Mutational analysis of a nanobody against a Zixibacteria sorting domain protein

The target was the secretion system C-terminal sorting domain-containing protein from a candidate division Zixibacteria bacterium.

Target sequence, possibly a single domain of the protein: MDSFLNTLNAQTTISYSLPKASLVTIDIYDLLGRKLETLVESNQEAGCYSVVWDAKDRSSGIYLCRIKAGEMSISRKMVLLK

Starting nanobody (VHH), numbered sequentially along the chain: QVQLVESGGGLVQVGGSLRLSCVVSGSTFSNPLIGWYRQAPGKRREMVADIFKSNILLYAGSVKGRFTISRDNAKKTSYLQMNNVKPEDTGVYYCRLKQSGSYWGQGTQVTVSS

This is the structural model for those sequences.
Amino acid sequence: MDSFLNTLNAQTTISYSLPKASLVTIDIYDLLGRKLETLVESNQEAGCYSVVWDAKDRSSGIYLCRIKAGEMSISRKMVLLK
Amino acid sequence: QVQLVESGGGLVQVGGSLRLSCVVSGSTFSNPLIGWYRQAPGKRREMVADIFKSNILLYAGSVKGRFTISRDNAKKTSYLQMNNVKPEDTGVYYCRLKQSGSYWGQGTQVTVSS
Repeated sequence: MDSFLNTLNAQTTISYSLPKASLVTIDIYDLLGRKLETLVESNQEAGCYSVVWDAKDRSSGIYLCRIKAGEMSISRKMVLLK
Repeated sequence: QVQLVESGGGLVQVGGSLRLSCVVSGSTFSNPLIGWYRQAPGKRREMVADIFKSNILLYAGSVKGRFTISRDNAKKTSYLQMNNVKPEDTGVYYCRLKQSGSYWGQGTQVTVSS
């Protein structure tokens, strides 16, 4: 759940569930806590979602992903494999 | 004058595959949000997949791992590859182009049969 093997490209999948409609923000950080990019900033209905990050311009390694939905926030390590 | 024309719908067996196409015409195309929505009988139209300018892909959880959205910028066309289809995938599929507003196609019917 915390990481995905990307066998053919520099892609990573982020999955999440929303119990109710929320403004969703998904940000990527490096290990120093610097924000590298915002993948999603959008109002989303209740439901399940999957975001595919094609990070071809990023080095292989570990990144931090923060998902905010209303008052809820979670952070996860993501492994980018090339 | 912007027109979106979907094609590739039809009858497909459970577990089968189908590829939908959406051709955009009538305007200069500039890196818009383009995606696919579907509507089953008696249900609201729901998002299936979106592709952003930055090549970020967003999928509804119900199609994760089964459907793939792609874009051919030279042909101004979006594709939705539907694999391992299920009965709940039955519905009318619409493409949506978001620029200064939303443009919709007329839809193409997908019917999944056992």

Every structure and binding outcome described here came from computational prediction, and none was measured.

In step 1, predicted affinity was compromised by Y59K. The mutation replaced an aromatic residue in the binder's CDR2 loop with a flexible, positively charged one. Neither sequence could be placed reliably on the target, so no contacts explained the difference. The starting sequence remained the working design.

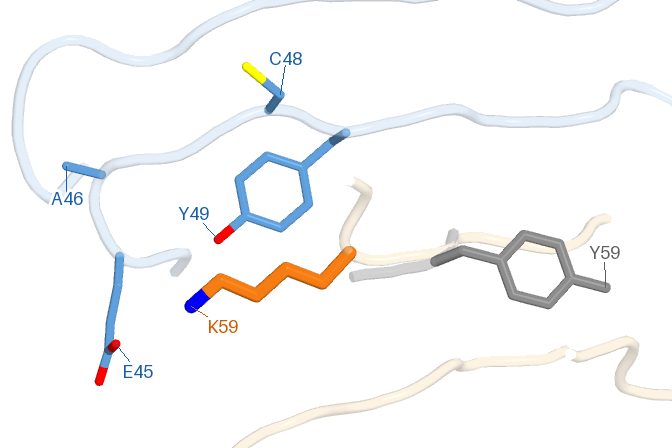
Y59K near target Glu45, Cys48 and Tyr49, with the old binder laid onto the new pose, the old side chain in gray, the new one in orange and target residues in blue. Each close-up shows one of several predicted models, with close polar atoms joined by dashes; only those that persist from model to model count as bonds in the text.

Step 2, Y59I, had a favorable effect on predicted binding. The binder now adopted a well-defined pose, in which the backbone of its Ile59 hydrogen-bonded to that of target Ser50, a strand residue. Isoleucine's preference for extended conformations may have helped, although a backbone bond alone did not explain the choice of side chain. Y59I was carried forward.

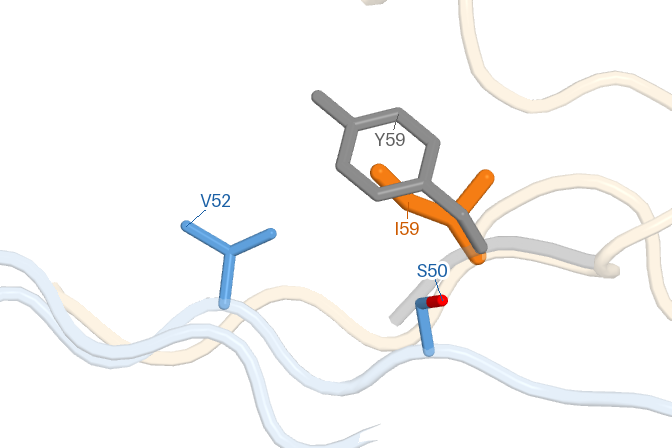
Y59I beside target Ser50 and Val52.

In step 3, I59V produced far looser predicted binding than the working design. The pose that had paired binder Ile59 with target Ser50 became uncertain. Valine also favors strands and is only one carbon smaller, so strand preference was apparently insufficient, and the contacts did not account for so large a loss.

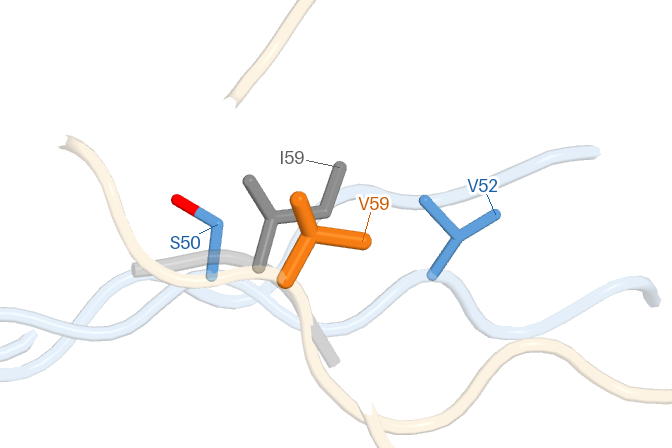
I59V beside target Ser50 and Val52.

After L57G in step 4, the modelled interface was much less stable. Binder Leu57 had shared a backbone hydrogen bond with target Val52, whereas the variant had no dependable pose. Glycine can form the same bond, but its flexibility probably made an ordered strand harder to maintain.

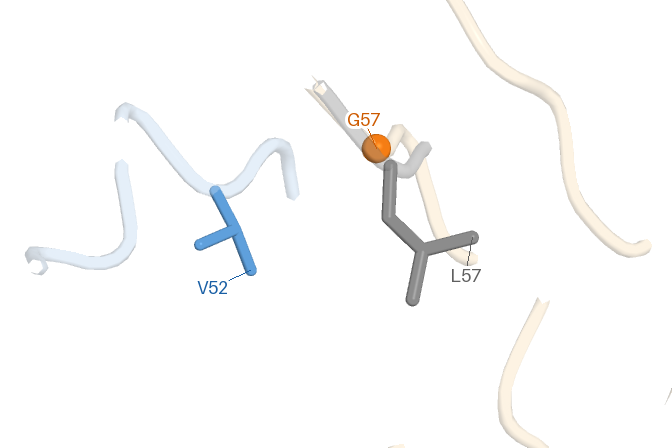
L57G beside target Val52.

Introducing I56Q into the working design in step 5 greatly loosened its predicted grip on the target. Binder Ile56 had rested against target Leu39 and Trp53, and with glutamine no clear binding mode emerged. A longer, polar side chain may have fitted poorly against these hydrophobic residues.

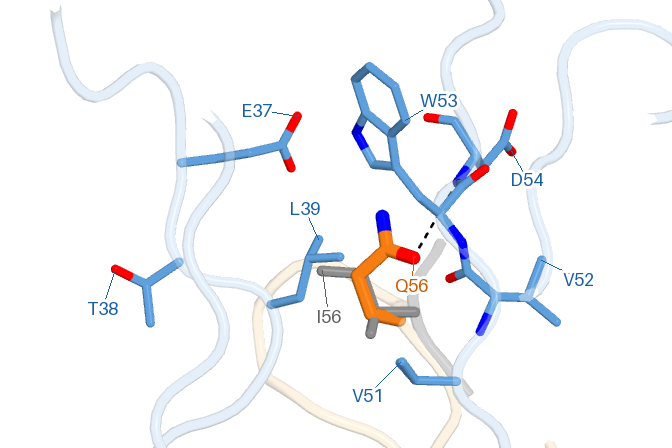
I56Q among target Leu39, Val51 and Trp53.

After L57M in step 6, the binder was predicted to hold the target more loosely than the working design did. Met57 kept the backbone bond to target Val52 and added packing against it. Elsewhere, binder Asn55 gained packing with target Asp54, while binder Lys53 lost its salt bridge to target Glu37. The added contacts brought no net benefit, perhaps because methionine is more flexible than leucine.

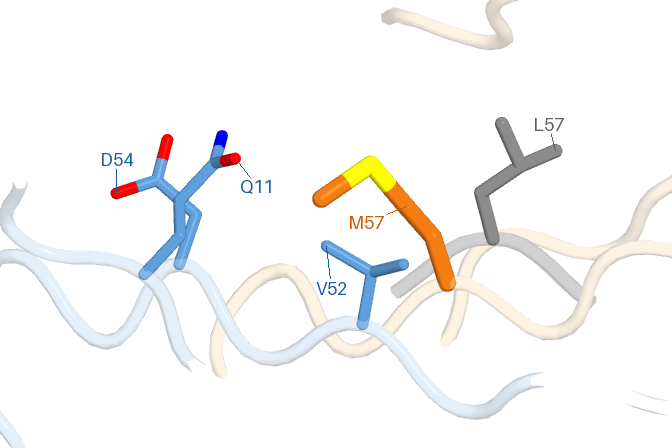
L57M with target Gln11, Val52 and Asp54.

In step 7, predicted affinity was severely compromised by I56Y. The packing of binder Ile56 against target Leu39 and Trp53 gave way to an unresolved pose. Together with the glutamine result, this suggested limited room for a long or bulky side chain.

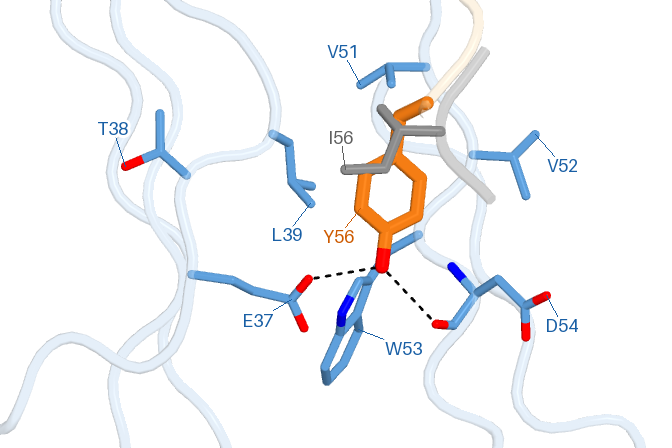
I56Y among target Leu39, Val51 and Trp53.

Step 8 combined N55G and I59Y, with an unfavorable effect on predicted binding. Binder Asn55 had hydrogen-bonded to the backbone of target Asp54 through both its main chain and its side chain, and binder Ile59 had paired with target Ser50. The double mutant could not be positioned with confidence. Restoring the original tyrosine might have been enough to cause this, so the effect of glycine remained unknown.

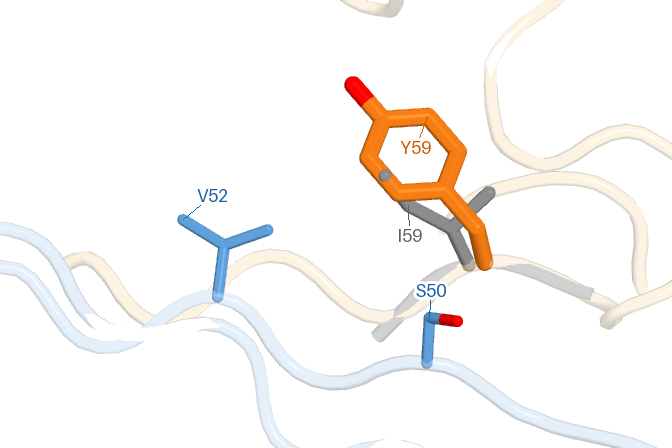
I59Y beside target Ser50 and Val52.

In step 9, K53L produced far looser computed binding than the working design. Binder Lys53 had formed a salt bridge with target Glu37, and the uncharged variant had no reliable pose. The cause may have been the missing charge or the arrival of a hydrophobic side chain at a polar site, and this mutation could not distinguish the two.

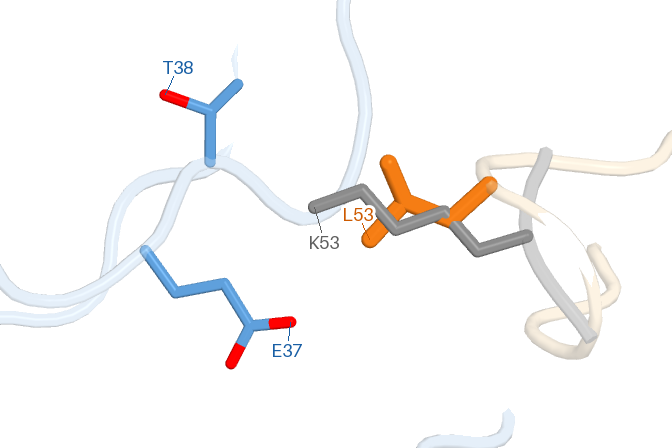
K53L near target Glu37 and Thr38, with the variant laid onto the earlier design's pose.

After L57I and L58V together in step 10, the modelled interface was less stable. Binder Leu57 had paired with the backbone of target Val52, and binder Leu58 had lain against target Tyr49. Both replacements preserved hydrophobicity but moved the side-chain branch closer to the backbone, and the pose became uncertain. Neither mutation could be blamed individually from this step.

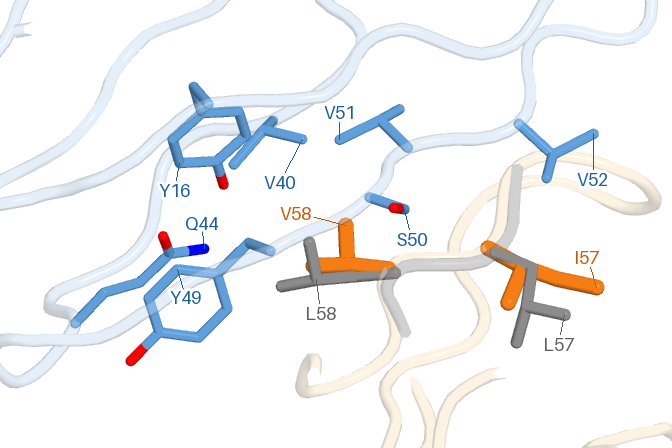
L57I and L58V with target Tyr49, Ser50, Val51 and Val52.

Introducing L58V alone in step 11 loosened the working design's predicted grip. Val58 retained the contact that leucine had made with target Tyr49 and also touched target Val51, so the loss was not evident from the contacts. Leucine's longer reach may have suited the aromatic ring better. Because the pose survived here, L57I had probably contributed to its disappearance in step 10.

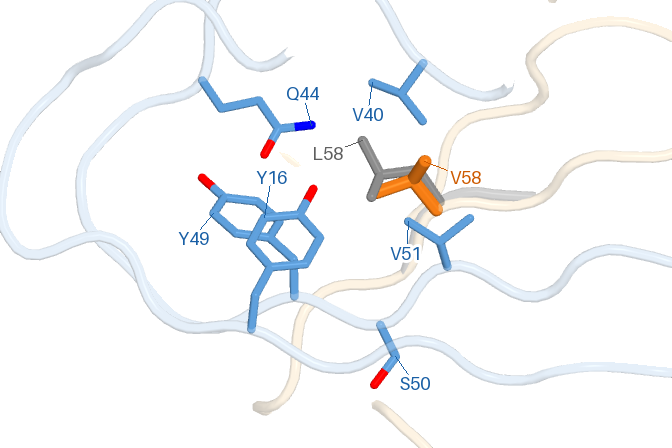
L58V with target Gln44, Tyr49 and Val51.

After N55R in step 12, the binder was expected to hold the target far more loosely than the working design did. The hydrogen bonds from binder Asn55 to target Asp54 gave way to an undefined arrangement. Long, charged arginine may not have fitted where a compact amide had approached the target backbone, even with an acidic residue nearby.

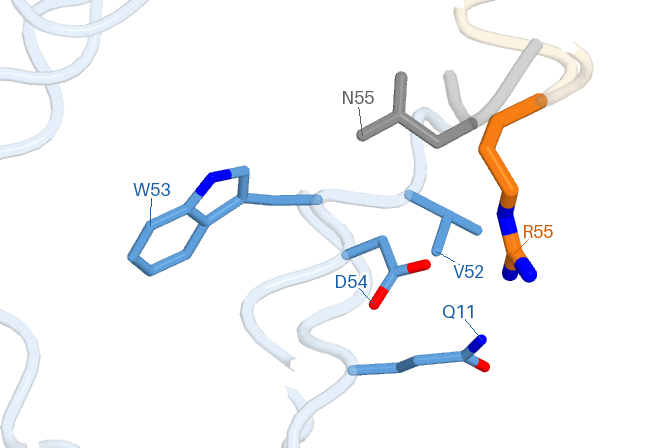
N55R near target Gln11, Trp53 and Asp54.

In step 13, predicted affinity was strongly compromised by I56L. Binder Ile56 had contacted target Leu39 and Trp53, but its isomer supported no clear pose. Since the two residues share size and hydrophobic character, shape was the likely difference: leucine branches farther from the backbone, where space may have been scarce.

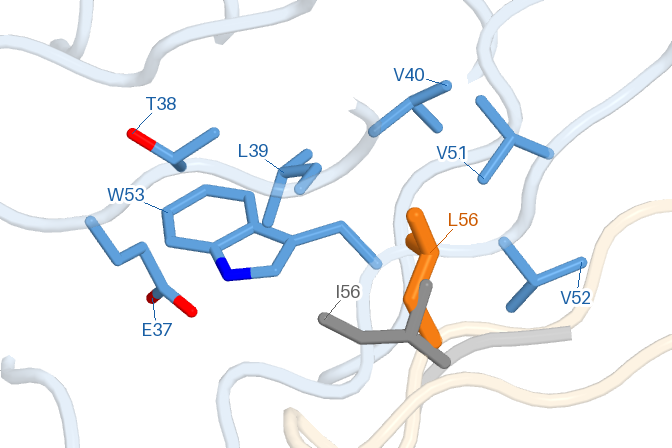
I56L among target Leu39, Val40, Val51 and Trp53.

Step 14, N55F, had a strongly unfavorable effect on predicted binding. Phenylalanine could not supply asparagine's side-chain hydrogen bond to the backbone of target Asp54, and the binder's placement became unreliable. As with arginine, excess bulk was a plausible cause.

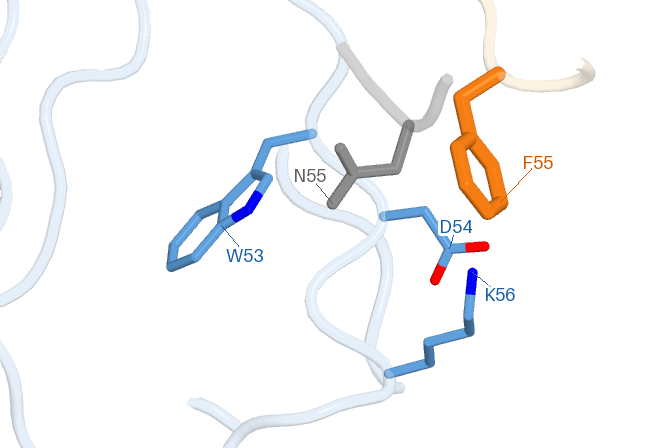
N55F near target Trp53, Asp54 and Lys56, with the variant laid onto the earlier design's pose.

In step 15, F52M produced tighter predicted binding than the working design. Binder Phe52, in CDR2, had packed against target Val40 and Ser42, whereas Met52 only grazed these residues and target Leu39. Binder Asn55 gained packing with target Asp54, and the salt bridge from binder Lys53 to target Glu37 disappeared, suggesting that its loss alone had not explained steps 6 and 9. A slimmer, more adaptable side chain may have let the loop settle better. F52M joined Y59I in the working design.

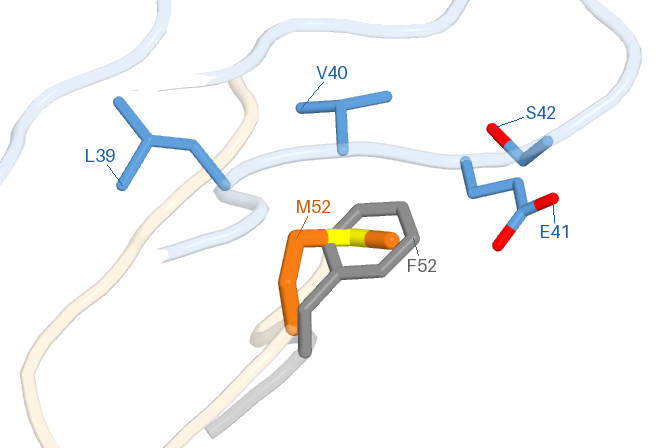
F52M beside target Leu39, Val40, Glu41 and Ser42.

After I56L was repeated on this background in step 16, the modelled interface was much less stable. Binder Ile56 had still been resting on target Leu39 and Trp53, and leucine again left the pose undetermined. The smaller residue at binder position 52 had evidently not relieved the presumed mismatch in shape.

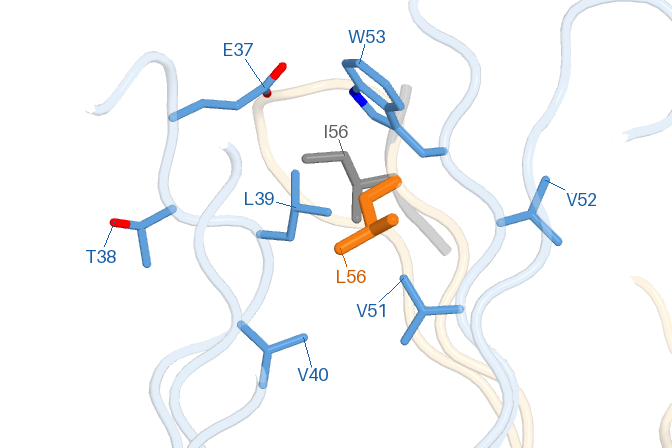
I56L with target Leu39, Val40, Val51 and Trp53.

Introducing L58N and I59V in step 17 greatly loosened the working design's predicted grip. Binder Leu58 had packed with target Tyr49 and binder Ile59 had bonded to target Ser50, but the variant lacked a trustworthy pose. Polar asparagine may have been a poor partner for the ring, although I59V alone had already caused a large loss in step 3.

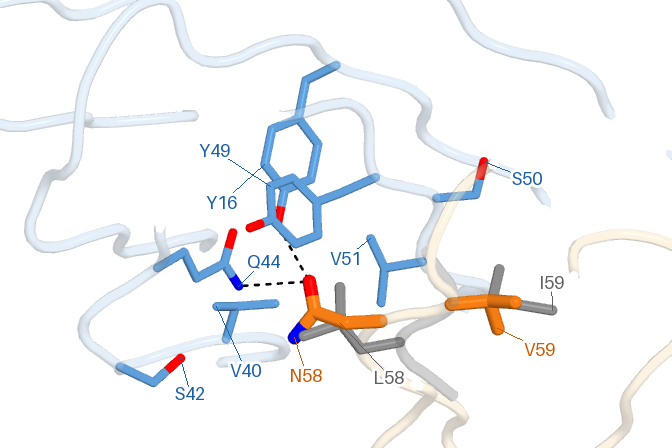
L58N and I59V with target Gln44, Tyr49, Ser50 and Val51.

After I56A and S102D in step 18, the binder was predicted to hold the target more tightly than the working design did. Ala56 kept isoleucine's contact with target Leu39 but not that with Trp53. Binder Ser54 gained packing against target Leu39 and a hydrogen bond to its backbone, and binder Met52 settled onto target Val40, while binder Asn55 lost its hydrogen bonds and packing with target Asp54.

The small alanine may have allowed CDR2 to shift toward the target strand bearing Leu39 and Val40. Binder position 102, in CDR3, made no persistent target contact as serine or aspartate, but neither mutation was tested alone, so the gain belonged to the pair. Both were carried forward.

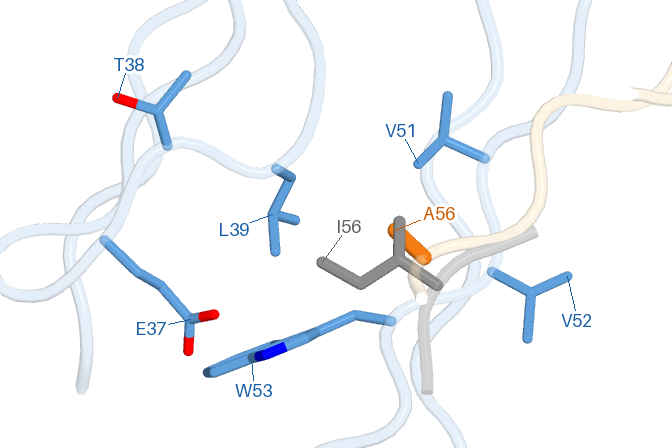
I56A among target Leu39, Val51 and Trp53.

In step 19, predicted affinity was essentially unaltered by P32K. Neither proline nor lysine at this CDR1 position engaged the target consistently, which probably explained the tolerance of such a different side chain. The mutation was not retained.

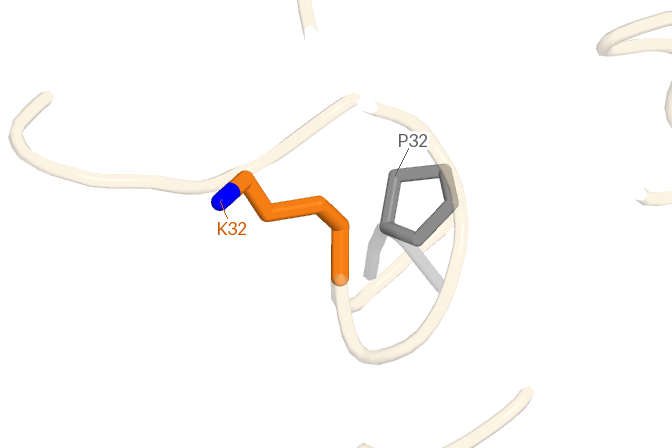
P32K in the binder, with no target residue close enough to be drawn.

The best design overall came from step 18 and carried F52M, I56A, Y59I and S102D. Its predicted binding was far better than that of the starting nanobody, and its interface was modelled with confidence.

Final sequence: QVQLVESGGGLVQVGGSLRLSCVVSGSTFSNPLIGWYRQAPGKRREMVADIMKSNALLIAGSVKGRFTISRDNAKKTSYLQMNNVKPEDTGVYYCRLKQSGDYWGQGTQVTVSS

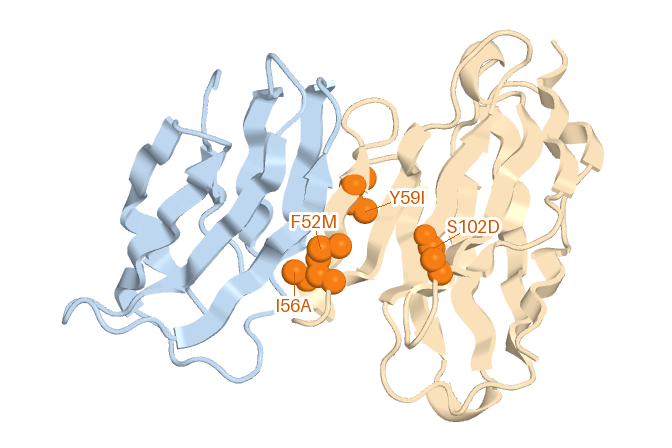
The whole final complex, with the target in pale blue, the binder in pale orange and the side chains that differ from the start as orange spheres.

Taken together, the predictions favored a binder that laid CDR2 and the adjoining framework along a target strand, with backbone hydrogen bonds from binder Leu57, Ile59 and Gly61 to target Val52, Ser50 and Cys48, respectively. Side chains mattered even in this backbone pairing. Isoleucine was preferred at position 59 over tyrosine, lysine and valine, and leucine at 57 over glycine and methionine. Leucine was also preferred over valine at 58, where it packed against target Gln44 and Tyr49. Two framework residues that were never varied added support: binder Met47 lay against target Tyr49, and binder Lys64 hydrogen-bonded to target Ser15 and touched Ser50.

At target Leu39 and Val40, the predictions favored modest bulk in the binder: methionine over phenylalanine at 52, a hydrogen-bonding serine retained at 54, and alanine at 56, tested only alongside Asp102. They disfavored glutamine, tyrosine or leucine at 56, large residues at 55, and leucine in place of Lys53. Seemingly conservative exchanges among leucine, isoleucine and valine at positions 56 to 59 were also disfavored, suggesting that the modelled surface required a particular side-chain shape as well as hydrophobicity.